The target is a Rieske (2Fe-2S) domain protein from Chlorobiaceae.

Target sequence: MGWIKVLDSARTLHESGVMEVNAGGKTIALVNVNGKICALDGICPHEGGPLAKGSIENGYLVCPWHGWEFDPLTGKDRYNPARGVTSFPVEVRGDEVYVEI

Starting binder sequence: NPIRPEDVTVDDVVAMLKREIPSLRGKVDELFKSPGARGVLAYLIEEARTQPSAMRVLVFVMKPIRRNFDELKKKFGLSDDDAAMLLKIAIDF

Predicted complex (target, then binder):
Amino acid sequence: MGWIKVLDSARTLHESGVMEVNAGGKTIALVNVNGKICALDGICPHEGGPLAKGSIENGYLVCPWHGWEFDPLTGKDRYNPARGVTSFPVEVRGDEVYVEI
Amino acid sequence: NPIRPEDVTVDDVVAMLKREIPSLRGKVDELFKSPGARGVLAYLIEEARTQPSAMRVLVFVMKPIRRNFDELKKKFGLSDDDAAMLLKIAIDF
Repeated sequence: MGWIKVLDSARTLHESGVMEVNAGGKTIALVNVNGKICALDGICPHEGGPLAKGSIENGYLVCPWHGWEFDPLTGKDRYNPARGVTSFPVEVRGDEVYVEI
Repeated sequence: NPIRPEDVTVDDVVAMLKREIPSLRGKVDELFKSPGARGVLAYLIEEARTQPSAMRVLVFVMKPIRRNFDELKKKFGLSDDDAAMLLKIAIDF
């Protein structure tokens, strides 16, 4: 439990960008939506799809397997808020990006 | 399933949905007796034929049902009950 640096430079994650990072052995989908960097569990709760291989569509992270759509800020599913993925706190320190596990 | 994406039919989509959401199998069967509900699938499948697999066709078809639900309900004249079930299927998939 603690803050882990996941990016040396926030600029490597462009607007609407999605990338996979590892934080303390946990797979994280790191996304940039409207200039805000968000961190979600990288494993889709449906069948384990790799969320970081997805895309940002209309402000939501879309799983590449079945197209479930998650709010990057909250991790909640767009159409069924009773399901979702864990959202992790993010801090940009200077240009570096940290995620709290 | 080895079905080529260009060969996927409405019945193929229905069969795939029953496999993917077994708990709704009976509801899927009942809903897709409706010509309107079948029409929604037929309409969307035509735009999905360039997808790389039959599973990708299914995913492609389910997204606009969630995103453009009201338009599709109106366009195909779905009853409120059929529309609600179609949406539930798309969300649960």

Every statement about binding, like every structure described here, comes from prediction rather than measurement.

## Design 1: positions 66 and 67

The starting binder is the first template, the design on which substitutions are made. In helix 4, arginine 66 changes to histidine and arginine 67 to leucine. Arg66 hydrogen-bonds to the backbone of target Gly67 and lies against target Tyr79, while Arg67 forms salt bridges with target Glu57 and Glu69, near the target's like-charged Arg78. The binder bearing these substitutions is predicted to engage the target far less tightly than the template, which is retained. No reliable bound arrangement emerges. Lost charge pairing and hydrogen bonding are plausible causes, though the substitutions cannot be judged separately.

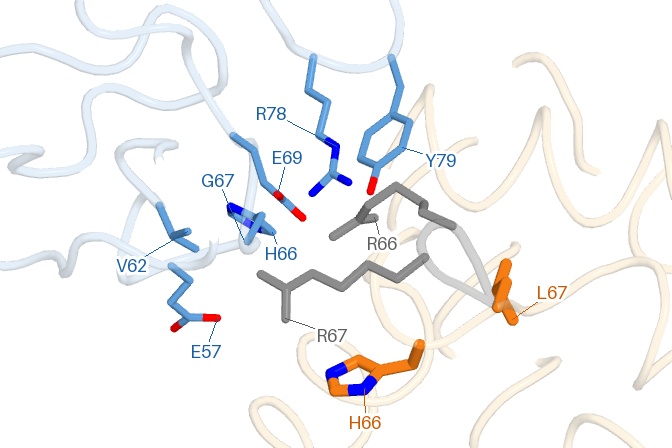
Arginine 66 to histidine and arginine 67 to leucine, overlaid on the template's pose, with old side chains gray, new ones orange, and target residues including Glu57, Glu69 and Tyr79 blue. The close-ups each come from a single predicted structure, whose polar contacts are dashed; some don't hold up in repeat predictions, and the text doesn't count them.

## Design 2: position 64

Binder proline 64, in helix 4 and without lasting target contact, changes to glutamate. So edited, the binder is expected to bind more strongly, and it becomes the template. Glu64 makes no lasting contact either, but binder Arg66 gains a hydrogen bond to the backbone of target His66. Proline disrupts helical hydrogen bonding, so its replacement may let this segment present its side chains better.

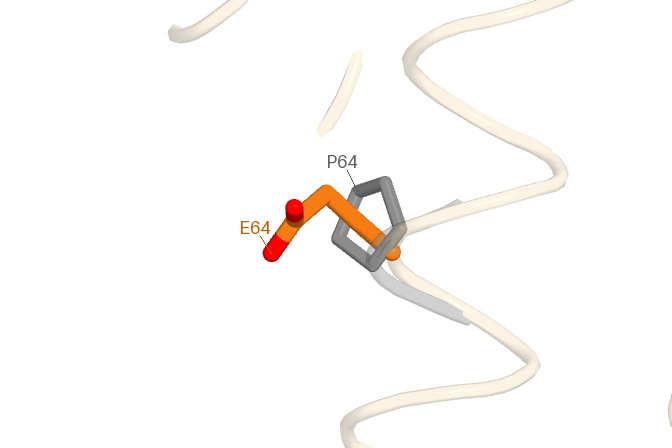
Binder proline 64 to glutamate, with no target residue near enough to draw.

## Design 3: position 93

Phenylalanine 93, in the binder's terminal loop, changes to glutamine. Its ring rests on target His66, and its backbone hydrogen-bonds to target His46. In the prediction, this design greatly underperforms the template and is set aside. It cannot be placed confidently on the target, perhaps because a flexible polar amide replaces aromatic packing poorly.

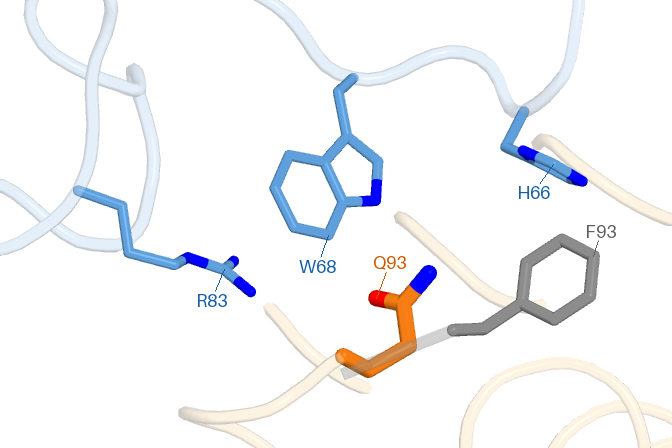
Phenylalanine 93 to glutamine, beside target His66, Trp68 and Arg83.

## Design 4: positions 20 and 93

Binder glutamate 20 changes to histidine and phenylalanine 93 to tyrosine. Glu20, in helix 1, only grazes target His66, whereas Phe93 packs against it and bonds to target His46. The variant is modelled as a compromised binder, and the template stays. His20 has no persistent contact, while Tyr93 preserves the packing and the backbone bond. These contacts do not explain the decline, which could stem from either substitution.

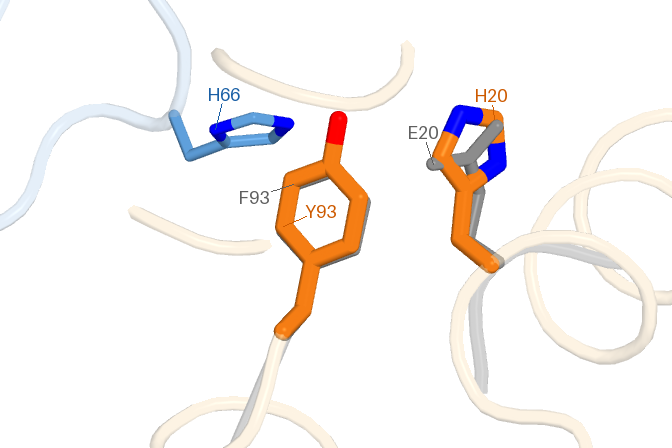
Glutamate 20 to histidine and phenylalanine 93 to tyrosine, with target His66.

## Design 5: positions 18 and 56

Binder lysine 18 changes to leucine and arginine 56 to glutamine. Lys18, in helix 1, has no regular target partner, while Arg56, in helix 4, hydrogen-bonds to the backbones of target Pro64 and Trp65. This binder is predicted to engage the target about as tightly as the template and is not carried forward. Leu18 remains unengaged, and Gln56 keeps only the bond to target Pro64. A neutral hydrogen-bond donor may therefore suffice at position 56.

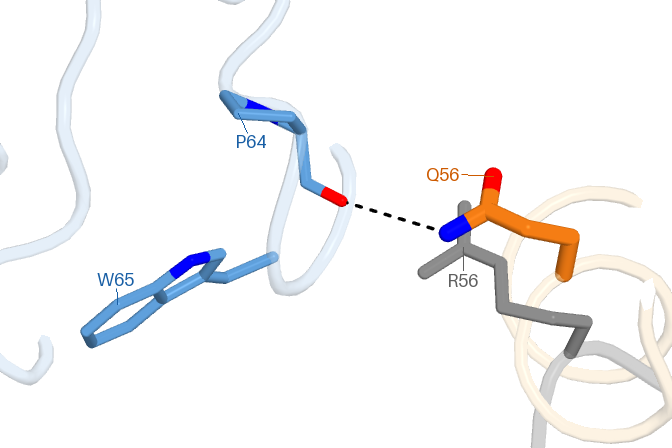
Arginine 56 to glutamine, beside target Pro64 and Trp65.

## Design 6: positions 55 and 87

Binder methionine 55 changes to phenylalanine and leucine 87 to arginine. Met55, in helix 4, brushes target His66, and Leu87, in helix 5, has no sustained target contact. With these substitutions the binder is expected to bind more strongly, and both enter the template. Phe55 lightly touches target Trp65 and His66, while Arg87 finds no steady partner. An aromatic ring may suit these ring-bearing neighbours, but the contacts are faint and neither substitution can be credited alone.

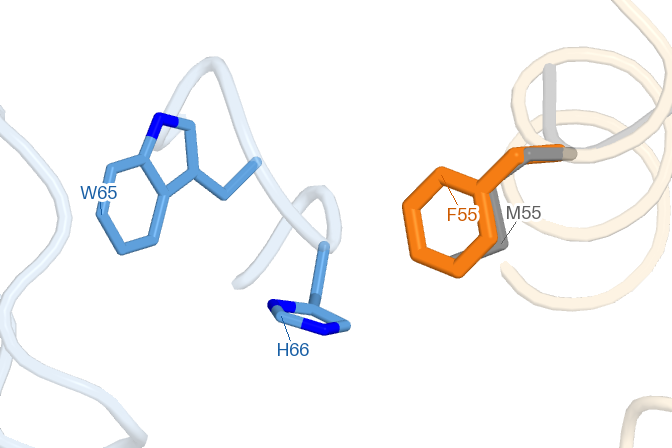
Methionine 55 to phenylalanine, beside target Trp65 and His66.

## Design 7: position 36

Glycine 36, in binder helix 3 and without stable target contact, changes to glutamate. The design roughly matches the template in predicted binding and is not adopted. Glu36 also forms no stable contact, which probably explains why the added size and charge matter little.

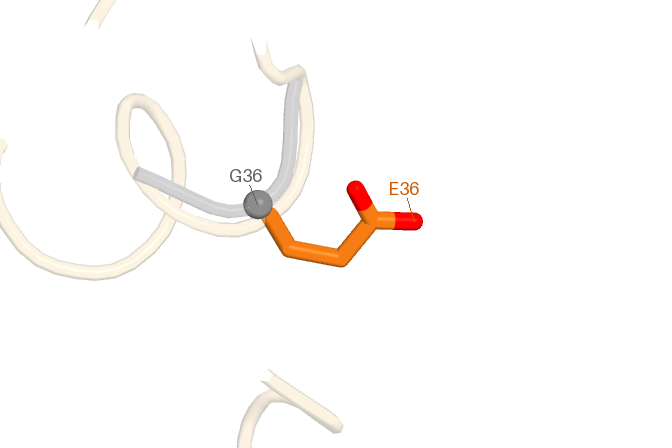
Glycine 36 to glutamate, with no target residue within drawing range.

## Design 8: positions 64 and 92

Binder glutamate 64 returns to proline, and aspartate 92 changes to glutamate. Glu64 has no lasting target contact, while Asp92, in helix 5, skims target His46, Trp68 and Arg83. The variant behaves as a weaker binder in the prediction, so the template is kept. Contacts at both positions are essentially unchanged. Since removing this proline helped in design 2, its return is the likelier cause.

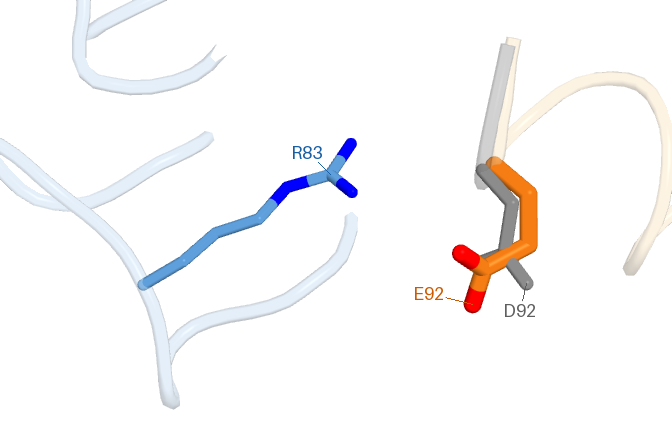
Aspartate 92 to glutamate, beside target Arg83.

## Design 9: positions 66 and 67

Binder arginine 66 changes to tyrosine and arginine 67 to asparagine. Arg66 bonds to the target backbone at His66 and Gly67 and leans on target Tyr79, while Arg67 pairs with target Glu57 and Glu69. This binder is predicted to engage the target far less tightly than the template and is discarded. Its bound position is uncertain. Both replacements can form hydrogen bonds, so the result suggests, with design 1, that arginine's charge or reach matters at one or both positions.

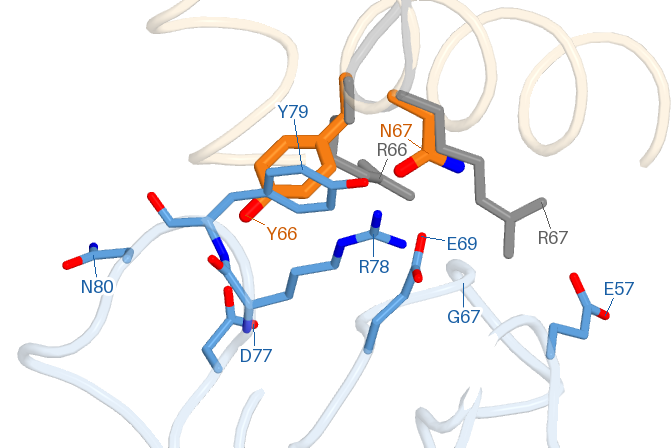
Arginine 66 to tyrosine and arginine 67 to asparagine, overlaid on the template's pose near target Glu57, Gly67, Glu69 and Tyr79.

## Design 10: position 80

Aspartate 80, in binder helix 5 and with no consistent target partner, changes to glutamate. After this substitution the binder is expected to bind about as strongly, and the template stands. Glu80 keeps the charge and gains no contact, so the target probably encounters much the same surface.

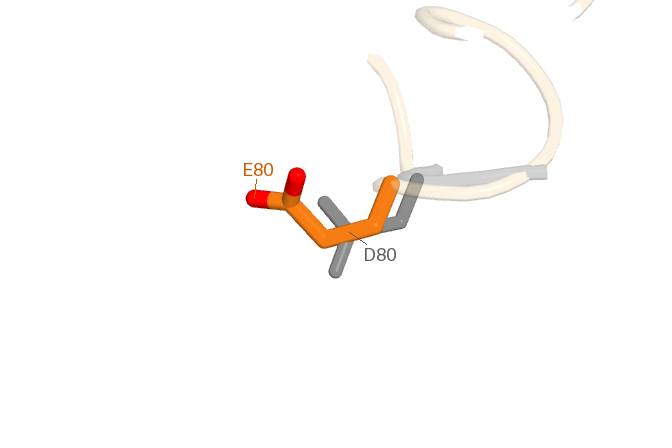
Aspartate 80 to glutamate, with no target residue close enough to show.

## Design 11: position 20

Binder glutamate 20, now close to the like-charged target Glu47, changes to leucine. The design underperforms the template in the prediction and is dropped. Leu20 makes no persistent target contact. Removing a charge repulsion would ordinarily help, so the contacts leave this result unexplained.

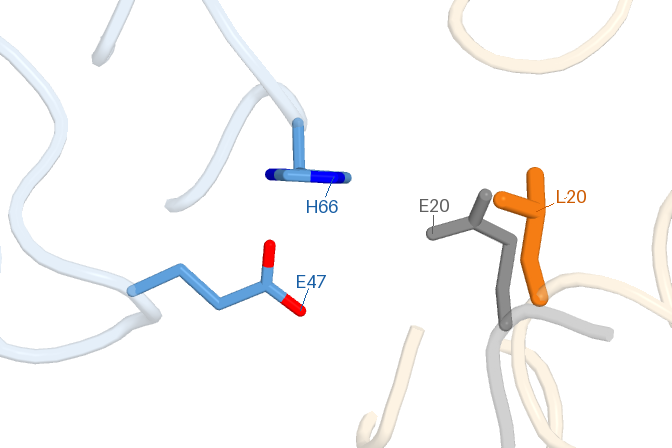
Glutamate 20 to leucine, with target Glu47 and His66.

## Design 12: position 59

Valine 59, which sits in binder helix 4 against target His66, changes to tryptophan. The variant is modelled as a severely compromised binder and is not kept. Trp59 lies against target His66 and Gly67 and hydrogen-bonds to the target backbone at Cys63 and Pro64, but binder Arg56 loses its bonds to target Pro64 and Trp65. The bulky indole probably crowds a site that valine fits, disturbing more than its new contacts repay.

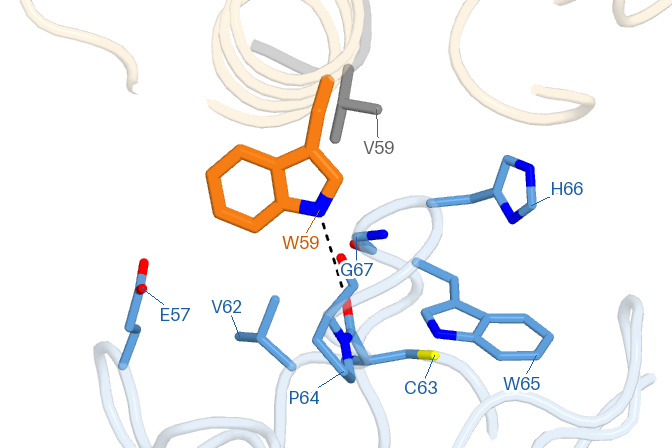
Valine 59 to tryptophan, among target residues including Cys63, Pro64, Trp65, His66 and Gly67.

## Design 13: positions 67 and 93

Binder arginine 67 changes to leucine and phenylalanine 93 to methionine. Arg67 forms salt bridges with target Glu57 and Glu69, while Phe93 contacts target His46 and His66. The binder bearing both substitutions is predicted to engage the target far less tightly, leaving the template in place. No dependable complex is obtained. Leucine cannot pair with the acids and methionine lacks a flat ring, so either loss, or both, could be responsible.

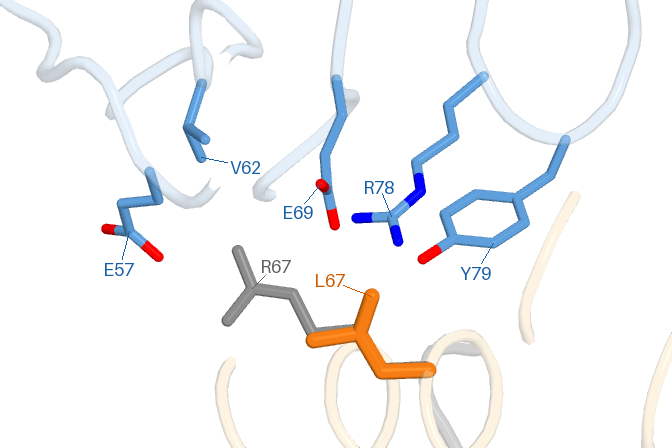
Arginine 67 to leucine, overlaid on the template's pose near target Glu57, Glu69 and Arg78.

## Design 14: position 92

Binder aspartate 92, in marginal contact with target His46, Trp68 and Arg83, changes to glutamate alone. Edited this way, the binder is expected to bind about as strongly, and the template is unchanged. Glu92 still brushes target His46 and Trp68, but no longer Arg83. This tolerance supports the inference that the restored proline caused the decline in design 8.

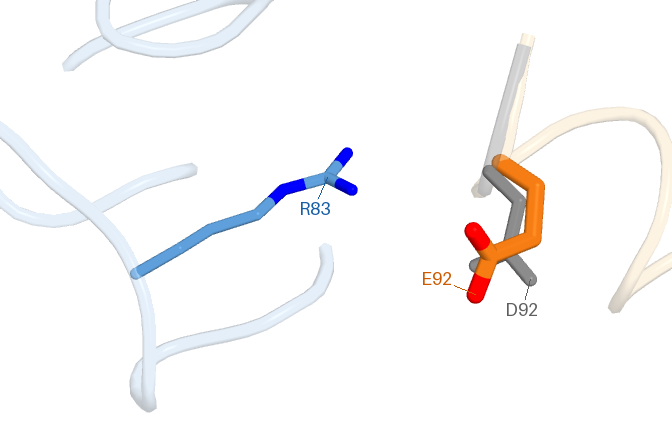
Aspartate 92 to glutamate, shown with target Arg83.

## Design 15: position 56

Binder arginine 56, which hydrogen-bonds to the target backbone at Pro64 and Trp65, changes to tyrosine. The design falls far below the template in predicted binding and is set aside. Its placement is too uncertain to assign contacts. Because glutamine is tolerated in design 5, lost charge seems a less likely cause than a rigid ring that cannot present its donor to this loop.

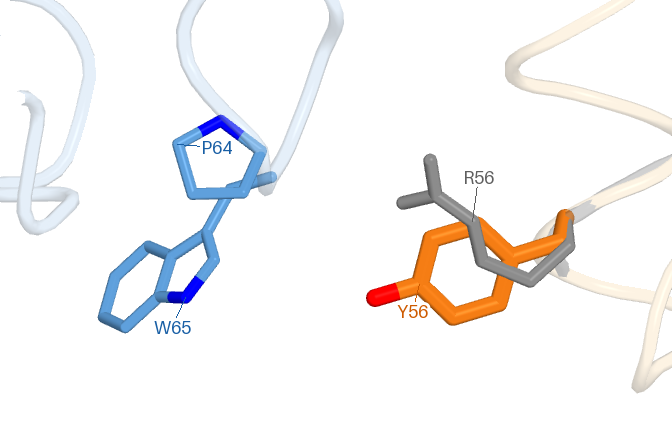
Arginine 56 to tyrosine, overlaid on the template's pose beside target Pro64 and Trp65.

## Design 16: position 93

Binder phenylalanine 93, with its ring on target His66 and its backbone bonded to target His46, changes to leucine. The variant is computed to be a much poorer binder, and the template is retained. No convincing bound structure results. Together with design 3, this suggests that the site calls for a broad aromatic face, which neither a polar amide nor a branched hydrocarbon supplies.

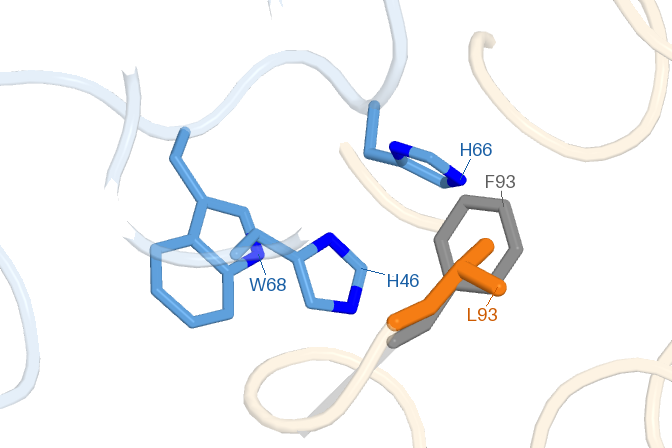
Phenylalanine 93 to leucine, overlaid on the template's pose near target His46, His66 and Trp68.

## Design 17: positions 20 and 63

Binder glutamate 20 changes to serine and lysine 63 to isoleucine. Glu20 lies near target Glu47, while Lys63, in helix 4, forms a salt bridge with target Glu57 and rests on target Gly67. This binder is predicted to engage the target about as tightly as the template and is not adopted. Ser20 has no steady partner, Ile63 keeps the packing without the salt bridge, and the backbone of binder Phe93 gains a hydrogen bond to target Trp68. The salt bridge may be dispensable, although opposing effects could be cancelling.

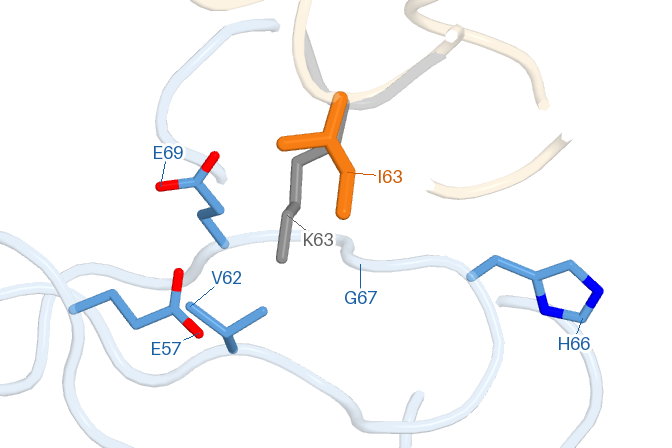
Lysine 63 to isoleucine, with target residues including Glu57, Gly67 and Glu69.

## The resulting binder and the target's preferences

The best binder overall is design 6, which is predicted to bind far better than the start. It carries proline 64 to glutamate, methionine 55 to phenylalanine and leucine 87 to arginine.

Final binder sequence: NPIRPEDVTVDDVVAMLKREIPSLRGKVDELFKSPGARGVLAYLIEEARTQPSAFRVLVFVMKEIRRNFDELKKKFGLSDDDAAMLRKIAIDF

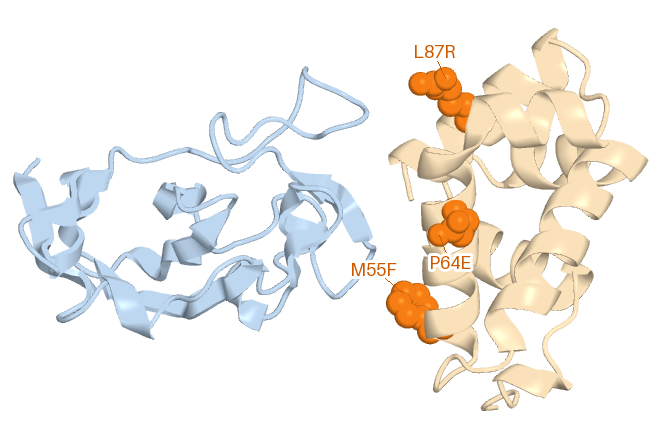
The final complex, with the target pale blue, the binder pale orange, and side chains that differ from the start as orange spheres.

The predictions favor a binder whose helix 4 and terminal residues gather around the target loop bearing His66. That histidine is best met by a compact hydrophobic side chain at binder position 59 and by phenylalanine at 93. The neighbouring target backbone suits flexible hydrogen-bond donors, supplied by binder Arg56 and Arg66, with glutamine apparently acceptable at 56. Binder Arg67 complements target Glu57 and Glu69, although positions 66 and 67 are only ever changed alongside another residue. Binder Ile91 packs against target Tyr79 and bonds through its backbone to target Arg83, but its importance is untested. At binder position 63, packing may be enough without the charge.

Around this core, the predictions favor glutamate over proline at binder position 64, Phe55 together with Arg87, and glutamate over leucine at 20, while the substitutions tried at 36, 80 and 92 make little difference. They argue against bulky rings at 56 or 59, against replacing the arginine pair at 66 and 67, and against giving up the aromatic ring at 93.